# Side-chain choices in a minibinder against a Rubrivivax putative transporter

The target was a putative transporter from Rubrivivax, or possibly one domain of it.

Target sequence: MNAPVPLPEDDLDTRIRAAEEALVARERRLLDGIDSLGRRVRHAASPWRLAASGVAVLLAGTTLWRVMRPGPSAPVQVHGVPPAHGGVDAGGLPWVGLLGLLWPLLPARWRSRTSPGTVAAVLGVGVPLLQKWLHKPEGPPLATVEHVDLARYAGSWYEVARLGAPYEAGCDGQPTAHYTQAGAQLRVENRCLGSDGRERVARGVARVVPGSGNARLEVNFLPAWLHALPIGWADYQILALDRGYSVALVGHPSRESLWLLSRTPTVDPATLQALLDIAQGEGFPVERLHRHGAG

Starting binder sequence: SEEYDKLYKEISEFLEELEKINPAYLDVDELLEIFNKVSDYANEAIDILINDDDLSEEEIAKMEEKLIKLVIYYFILYSILKERLERMR

Predicted starting complex, target first:
Amino acid sequence: MNAPVPLPEDDLDTRIRAAEEALVARERRLLDGIDSLGRRVRHAASPWRLAASGVAVLLAGTTLWRVMRPGPSAPVQVHGVPPAHGGVDAGGLPWVGLLGLLWPLLPARWRSRTSPGTVAAVLGVGVPLLQKWLHKPEGPPLATVEHVDLARYAGSWYEVARLGAPYEAGCDGQPTAHYTQAGAQLRVENRCLGSDGRERVARGVARVVPGSGNARLEVNFLPAWLHALPIGWADYQILALDRGYSVALVGHPSRESLWLLSRTPTVDPATLQALLDIAQGEGFPVERLHRHGAG
Amino acid sequence: SEEYDKLYKEISEFLEELEKINPAYLDVDELLEIFNKVSDYANEAIDILINDDDLSEEEIAKMEEKLIKLVIYYFILYSILKERLERMR
Repeated sequence: MNAPVPLPEDDLDTRIRAAEEALVARERRLLDGIDSLGRRVRHAASPWRLAASGVAVLLAGTTLWRVMRPGPSAPVQVHGVPPAHGGVDAGGLPWVGLLGLLWPLLPARWRSRTSPGTVAAVLGVGVPLLQKWLHKPEGPPLATVEHVDLARYAGSWYEVARLGAPYEAGCDGQPTAHYTQAGAQLRVENRCLGSDGRERVARGVARVVPGSGNARLEVNFLPAWLHALPIGWADYQILALDRGYSVALVGHPSRESLWLLSRTPTVDPATLQALLDIAQGEGFPVERLHRHGAG
Repeated sequence: SEEYDKLYKEISEFLEELEKINPAYLDVDELLEIFNKVSDYANEAIDILINDDDLSEEEIAKMEEKLIKLVIYYFILYSILKERLERMR
């Protein structure tokens, strides 16, 4: 167990640098292509001129994130603006403040062709579009439990059954979720064994919807700097939870995603049926449920 | 044009499949593969918008909509890849 594992033909640092150089090269090529397209349509009030400006801001944001990334400590706070991952929603628009910081860093040719107001408008279109892709359509509000003690809810859970796209499962084995309380948030670590035999790990954060008794959360698996934007936040609503915190039923308002969670890999048939009855009563298509472990 | 119709179909099908994927579950090699496809399609969309003078206003608007989606995915994947590569150090 203590013997070092030989590195691949190229060492890890060399592979990392090659990948980073490829990312930079593709960024440069995309920017050149966008600039060429912008020159072709320079005399028209084309939606593409607005979109191209939004792309430039997003690229500047990723570059600035690289340069201004804080160490393992909390991000730098600007006076009068909440921290980026402090649960700011779309109404807070902390990206408007970031736009002010990023604007001088854009290439001069981009600044001369657009304005901060135009870029904010393009983000107003692009952000809702991304939300549509990352969030499922919602139905009527779900009935949740009244209150959840997050300290007791934390720890490890097995996914006994699920309703939803294979993408979250992407997995041959039984998925697990591990929740760690971090202040007013939960750190999320989902694991499964892929069909290729490699362990897949997804890391994210969950924030509590205020006033929900901790029963409605929003989970995000995107990089932390994107958490200030209203993208990537998926509803996580606790529909049932026993007094011992040993089984839980979690759903998305769209009724297209559902998870049966347990502290053990299996649950007895009576418990399973009780959870399915609750899910069916809330309008979930329980006939499409996928069960793990028991076949 | 025929080239336009083929490219539009390919991009549309690719984006539909991409909507089914949560990139948080992908490893670096899988992320790079998808990122490269997104980047290549974005450049192909740009190339046809620049070089095909016979496109109708409807065809231009439809391809521009796809290009905007491709660029947004590009930045999400770019950001995830940068974070993953930083963690590997």

All structures and binding outcomes described here were computed predictions, not measurements.

## 1. Ile46Thr

Introduced into the starting binder, Ile46Thr was a predicted setback for binding. Ile46, in the binder's second helix, had rested against Gly33 and Leu37 on a target helix. The threonine candidate could not be placed reliably on the target, so there were no new contacts to compare. Glycine leaves a hollow in a helix surface, and the smaller, more polar threonine was probably less suited to covering it. Ile46 was retained.

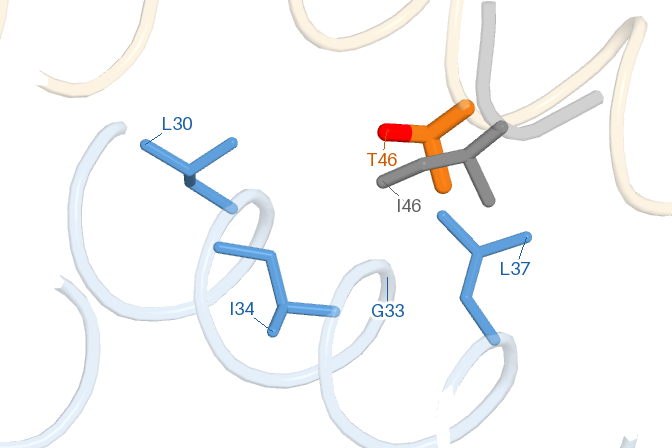
Ile46Thr, with the old side chain in gray, the new one in orange, and target residues Leu30, Gly33, Ile34 and Leu37 in blue. Here and below, any dashes link polar atoms that lie close in one sampled model; only those that persist from model to model count as bonds in the text.

## 2. Ile50Val

The mutation Ile50Val left the binder's predicted hold on the target neither tighter nor looser. Ile50, further along the second helix, had touched target Ser36, Leu37 and Arg40. Valine, one carbon smaller, no longer packed against Arg40 but preserved the backbone hydrogen bond to it and still met Ser36 and Leu37. The extra carbon apparently mattered little. The starting binder remained the best design so far.

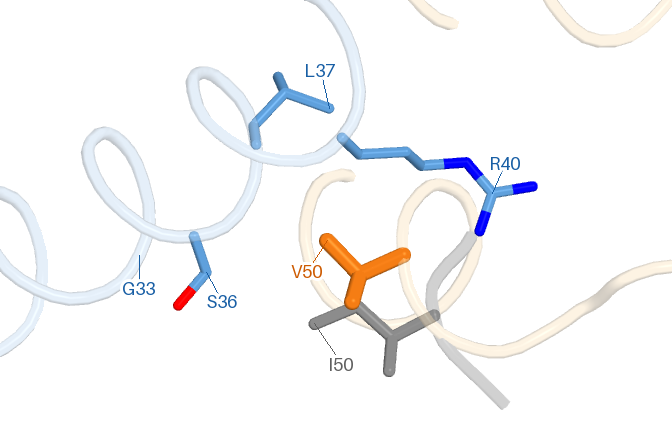
Ile50Val beside target Gly33, Ser36, Leu37 and Arg40.

## 3. Tyr74Phe

Following Tyr74Phe, the binder was predicted to bind the target far more strongly. Tyr74, in the binder's third helix, had hydrogen bonded to the backbone of target Arg26 and Glu27 while lying against Arg26, Leu30 and Leu59. Phenylalanine gave up the hydrogen bonds and the Leu59 contact, and settled against Arg26, Glu27 and Leu30.

Backbone groups within a helix generally have hydrogen bond partners already. The tyrosine hydroxyl may therefore have gained too little there to repay the cost of shedding water, a cost the plain ring avoided. This candidate became the best design so far.

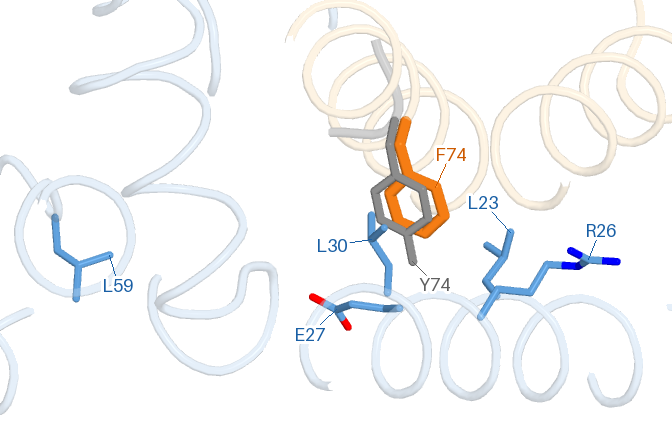
Tyr74Phe among target Leu23, Arg26, Glu27, Leu30 and Leu59.

## 4. Glu83Leu

After Glu83Leu, computed binding remained comparable to that of the best design so far. Glu83, in the third helix, had leaned on target Pro223, whereas leucine found no lasting partner. The binder shifted, losing the salt bridge from its Asp27 to target Arg198 and the packing of its Ile72 and Ile80 on target Leu130 and Pro223, respectively. The contacts did not explain why these losses were tolerated. The mutation was not kept.

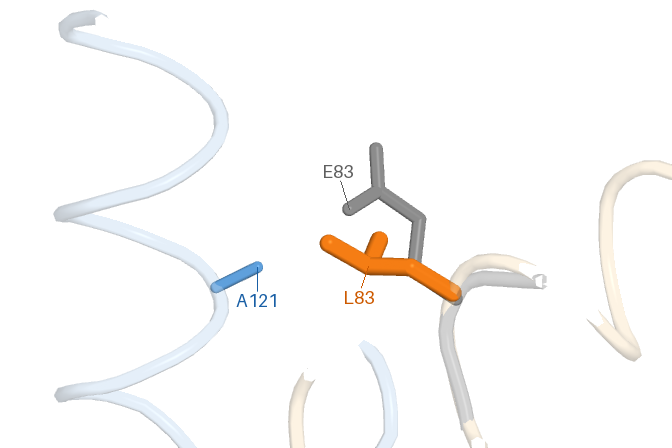
Glu83Leu near target Ala121, with the old binder superimposed on the new pose.

## 5. Asn22Gln and Phe75Ile

Introduced together, Asn22Gln and Phe75Ile were a neutral change for predicted binding. Asn22, in a binder loop, had packed against target Tyr167, which glutamine only grazed. In the third helix, Phe75 had merely brushed target Glu27, Leu30 and Leu31, and isoleucine lay against target Val122 instead. Binder Val71 also parted from target Leu30. The mutations may each have mattered little, or their effects may have cancelled. Neither was carried forward.

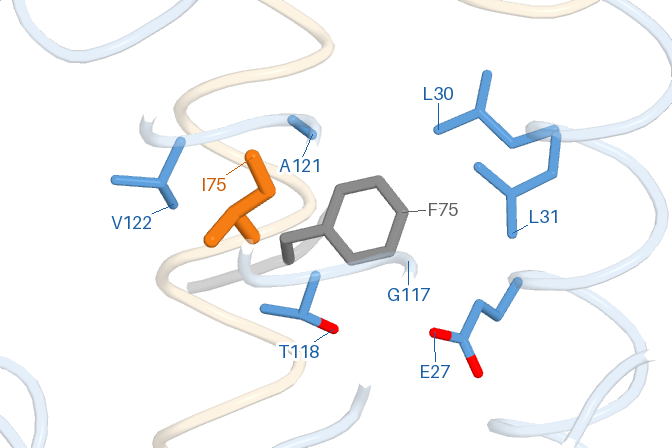
Phe75Ile with target residues including Glu27, Leu30, Leu31 and Val122.

## 6. Ile80Phe

The mutation was Ile80Phe, and its modelled effect was a tighter hold on the target. Ile80, in the third helix, had reached only Pro223 in a target loop, whereas phenylalanine covered both Leu222 and Pro223. Elsewhere, binder Tyr25 gained packing against target Arg200 and Val201, and binder Ala24 left target Phe221. The broad ring plausibly matched this nonpolar loop better, although the adjustment around Tyr25 may also have contributed. Ile80Phe joined Tyr74Phe in the best design so far.

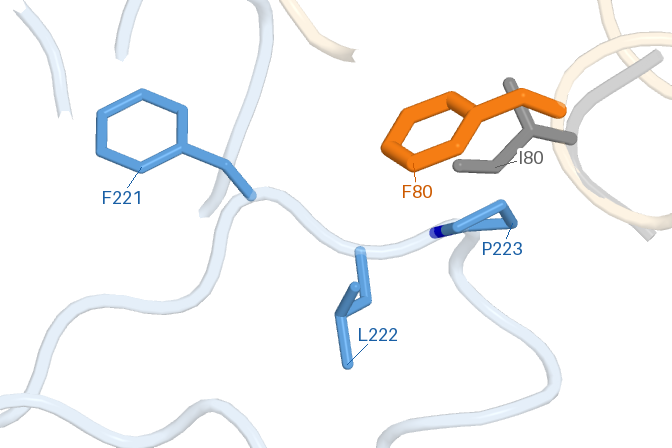
Ile80Phe beside target Phe221, Leu222 and Pro223.

## 7. Ser79Leu

Following Ser79Leu, the binder was expected to bind more weakly. Ser79, in the third helix, had sat against target Pro223 and Trp225. Leucine contacted Trp225 and Leu226, and binder Phe75 lost both of those partners while gaining target Leu30. New contacts from binder Ala24 and Phe80 to target Phe221 did not compensate. The larger side chain seemed to compete with Phe75 for a surface that was already covered. Serine was retained.

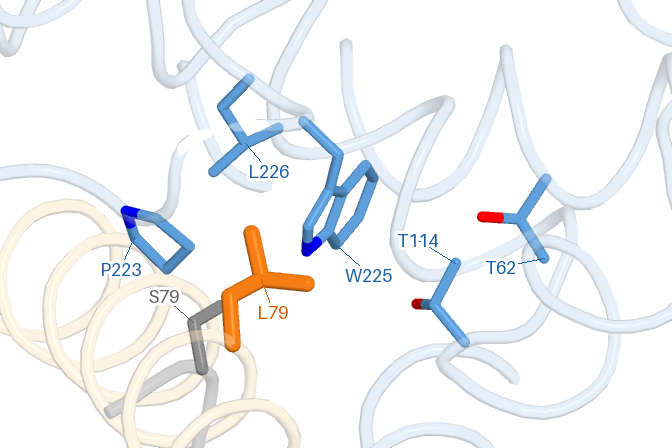
Ser79Leu with target residues including Pro223, Trp225 and Leu226.

## 8. Leu81Ile and Arg87Glu

Predicted binding after Leu81Ile and Arg87Glu improved. Both positions lay in the third helix. At 81, isoleucine packed against target Leu23, as leucine had. Arg87 had stood close to another positive charge, target Arg203, while the glutamate that replaced it made no persistent contact. Binder Met88 additionally reached target Leu12.

Relief of charge repulsion was a reasonable explanation, but so was a subtly better fit around Leu23, and neither mutation was tried alone. Both entered the best design so far.

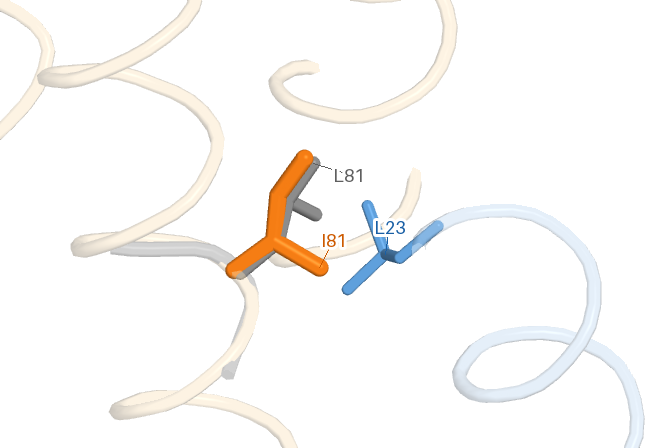
Leu81Ile beside target Leu23.

## 9. Asn36Phe

Placed in the binder's second helix, Asn36Phe was neutral for modelled binding. Asn36 had both packed against target Arg26 and hydrogen bonded to it. Phenylalanine lost the bond, kept the packing and extended to target Ala22, while binder Phe75 picked up target Thr62. Added nonpolar contact may have roughly balanced the lost polar one. The candidate was set aside.

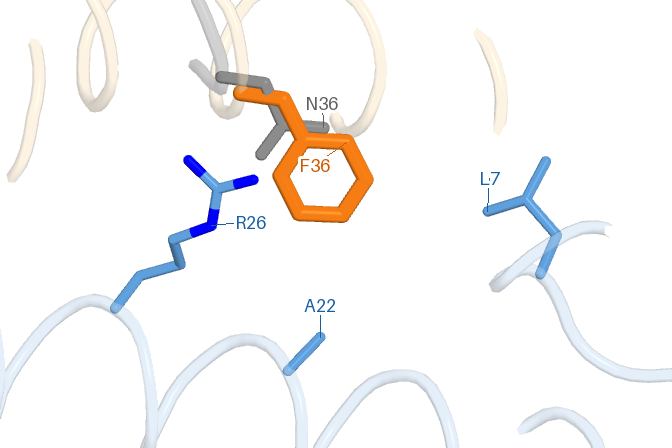
Asn36Phe with target Leu7, Ala22 and Arg26.

## 10. Ile68Val and Ser79Asp

The mutations were Ile68Val and Ser79Asp, both in the third helix, and the predicted hold on the target was looser. Ile68 had rested on target Trp48, whereas valine met Leu58 and Trp133. Aspartate kept serine's contacts with target Pro223 and Trp225, adding packing against Trp65, a salt bridge to Arg69 and a hydrogen bond to Trp225. The binder moved, bringing its Glu64 against target Gly54 and Val55 and its Leu67 against target Leu58, while its Tyr25 lost target Val201 and its Glu83 lost target Pro223.

Partly burying a charge among nonpolar residues may have cost more than the new bonds returned, but the valine or the shift could also have been responsible. Neither mutation was kept.

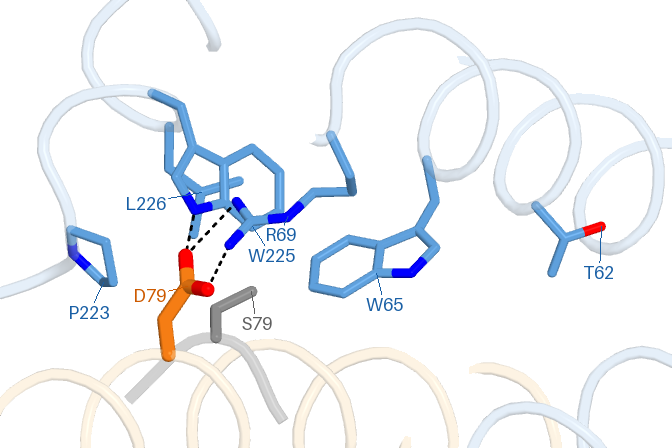
Ser79Asp with target residues including Trp65, Arg69, Pro223 and Trp225.

## 11. Glu17Asp

Following Glu17Asp, the binder was predicted to bind about as strongly as before. Neither side chain at this position in the first helix engaged the target consistently, so shortening it while keeping its charge presumably left the interface undisturbed. The best design so far was unchanged.

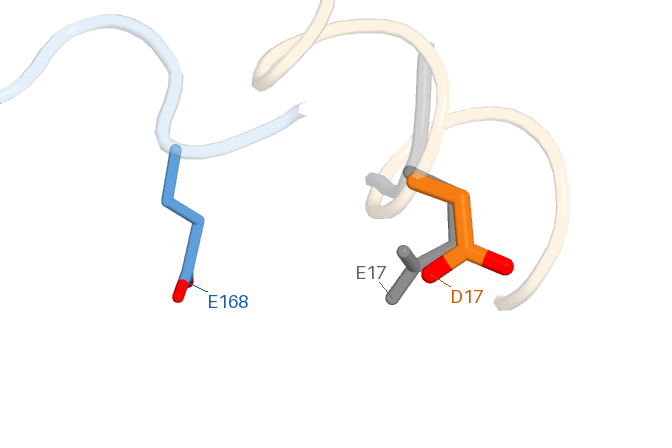
Glu17Asp shown with target Glu168.

## 12. Ile68His

Computed binding after Ile68His remained comparable. In place of isoleucine's contact with target Trp48, histidine lay against target Val125 and Leu129. The binder shifted, and its Asp29 lost a salt bridge to target Arg15. This part of the third helix appeared able to exchange one nonpolar surface for another with little net effect. Ile68 stayed.

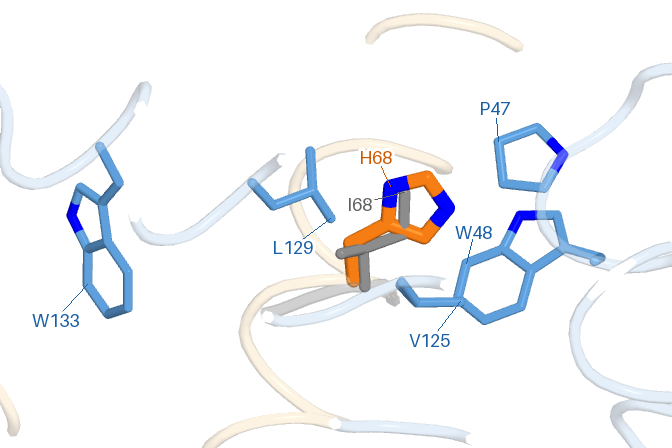
Ile68His with target Pro47, Trp48, Val125, Leu129 and Trp133.

## 13. Asn36Glu

Introduced into the second helix, Asn36Glu made no appreciable difference to predicted binding. Glutamate still packed against target Arg26 and replaced asparagine's hydrogen bond with a salt bridge. That arginine was already paired with binder Asp40, which may have limited the value of another negative charge. The mutation was not adopted.

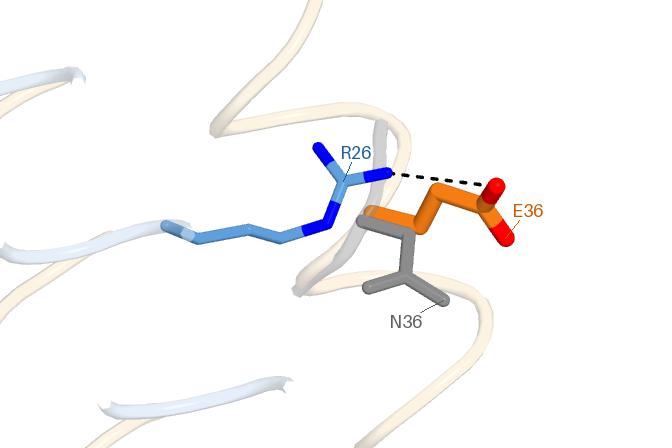
Asn36Glu beside target Arg26.

## 14. Phe80Val and Arg89Tyr

With Phe80Val and Arg89Tyr, the binder's modelled hold on the target was far looser. Valine kept target Pro223 but lost Leu222. At the binder's C terminus, Arg89 had packed against target Ile16 and formed a salt bridge with Glu20, whereas tyrosine found no stable partner. The pose changed, separating binder Tyr25 from target Val201 and binder Met88 from target Leu12. Binder Asp27 approached the like charge of target Asp196, although binder Glu86 moved away from target Glu20.

A penalty for valine would agree with the earlier preference for phenylalanine over isoleucine, but it could not be separated from the loss of Arg89. Both mutations were discarded.

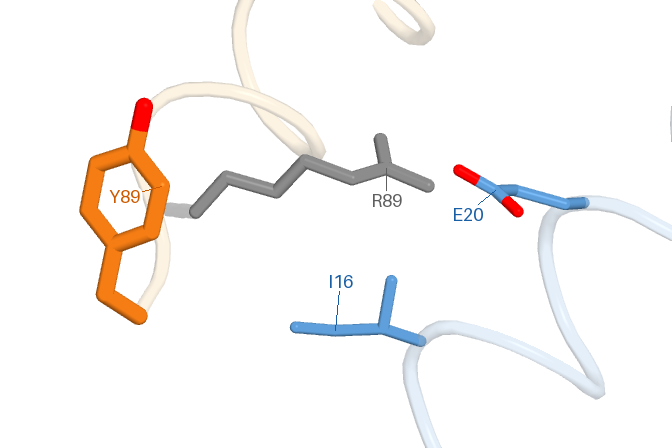
Arg89Tyr with target Ile16 and Glu20.

## The resulting design and the target's preferences

The best design overall was candidate 8, which carried Tyr74Phe, Ile80Phe, Leu81Ile and Arg87Glu. It was predicted to bind far better than the starting binder, and its interface was modelled with confidence.

Final binder sequence: SEEYDKLYKEISEFLEELEKINPAYLDVDELLEIFNKVSDYANEAIDILINDDDLSEEEIAKMEEKLIKLVIYFFILYSFIKERLEEMR

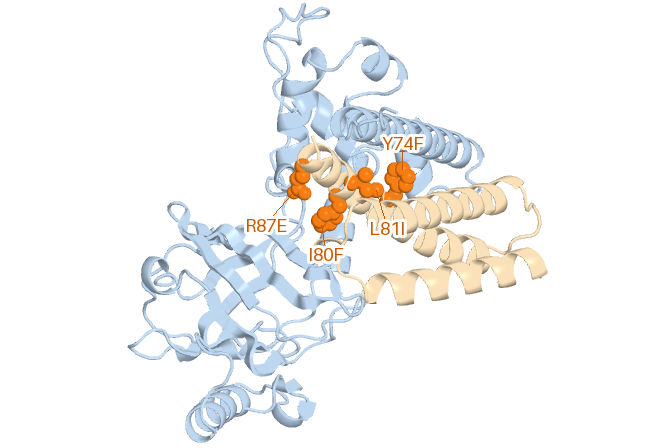
The whole final complex, with the target in pale blue, the binder in pale orange and the side chains that differ from the start as orange spheres.

The predictions favored nonpolar packing along the target helix running from Leu12 to Arg40. The clearest preference was for phenylalanine over tyrosine at binder position 74, against target Arg26, Glu27 and Leu30. Isoleucine was preferred to threonine at 46, over target Gly33, while either isoleucine or valine served at 50. On the target loop at Leu222 and Pro223, the favored arrangement was a broad aromatic ring at binder position 80 beside a small, uncharged serine at 79.

Around this core, binder Tyr25 lay on the target's strands, the acidic binder residues Asp27, Asp29, Glu30, Asp40 and Asp53 paired with target arginines, and binder Arg89 paired with target Glu20, although none of these was varied alone. Isoleucine at 81 and glutamate at 87 were favored as a pair, which also removed a positive charge from near target Arg203. Binder positions 17, 36, 68 and 83 tolerated the single mutations tried, without gain.

The predictions argued against a hydroxyl at 74, threonine at 46 and leucine's bulk at 79, and against the combinations Ile68Val with Ser79Asp and Phe80Val with Arg89Tyr. Overall, they favored well-fitted nonpolar side chains over additional hydrogen bonds or salt bridges.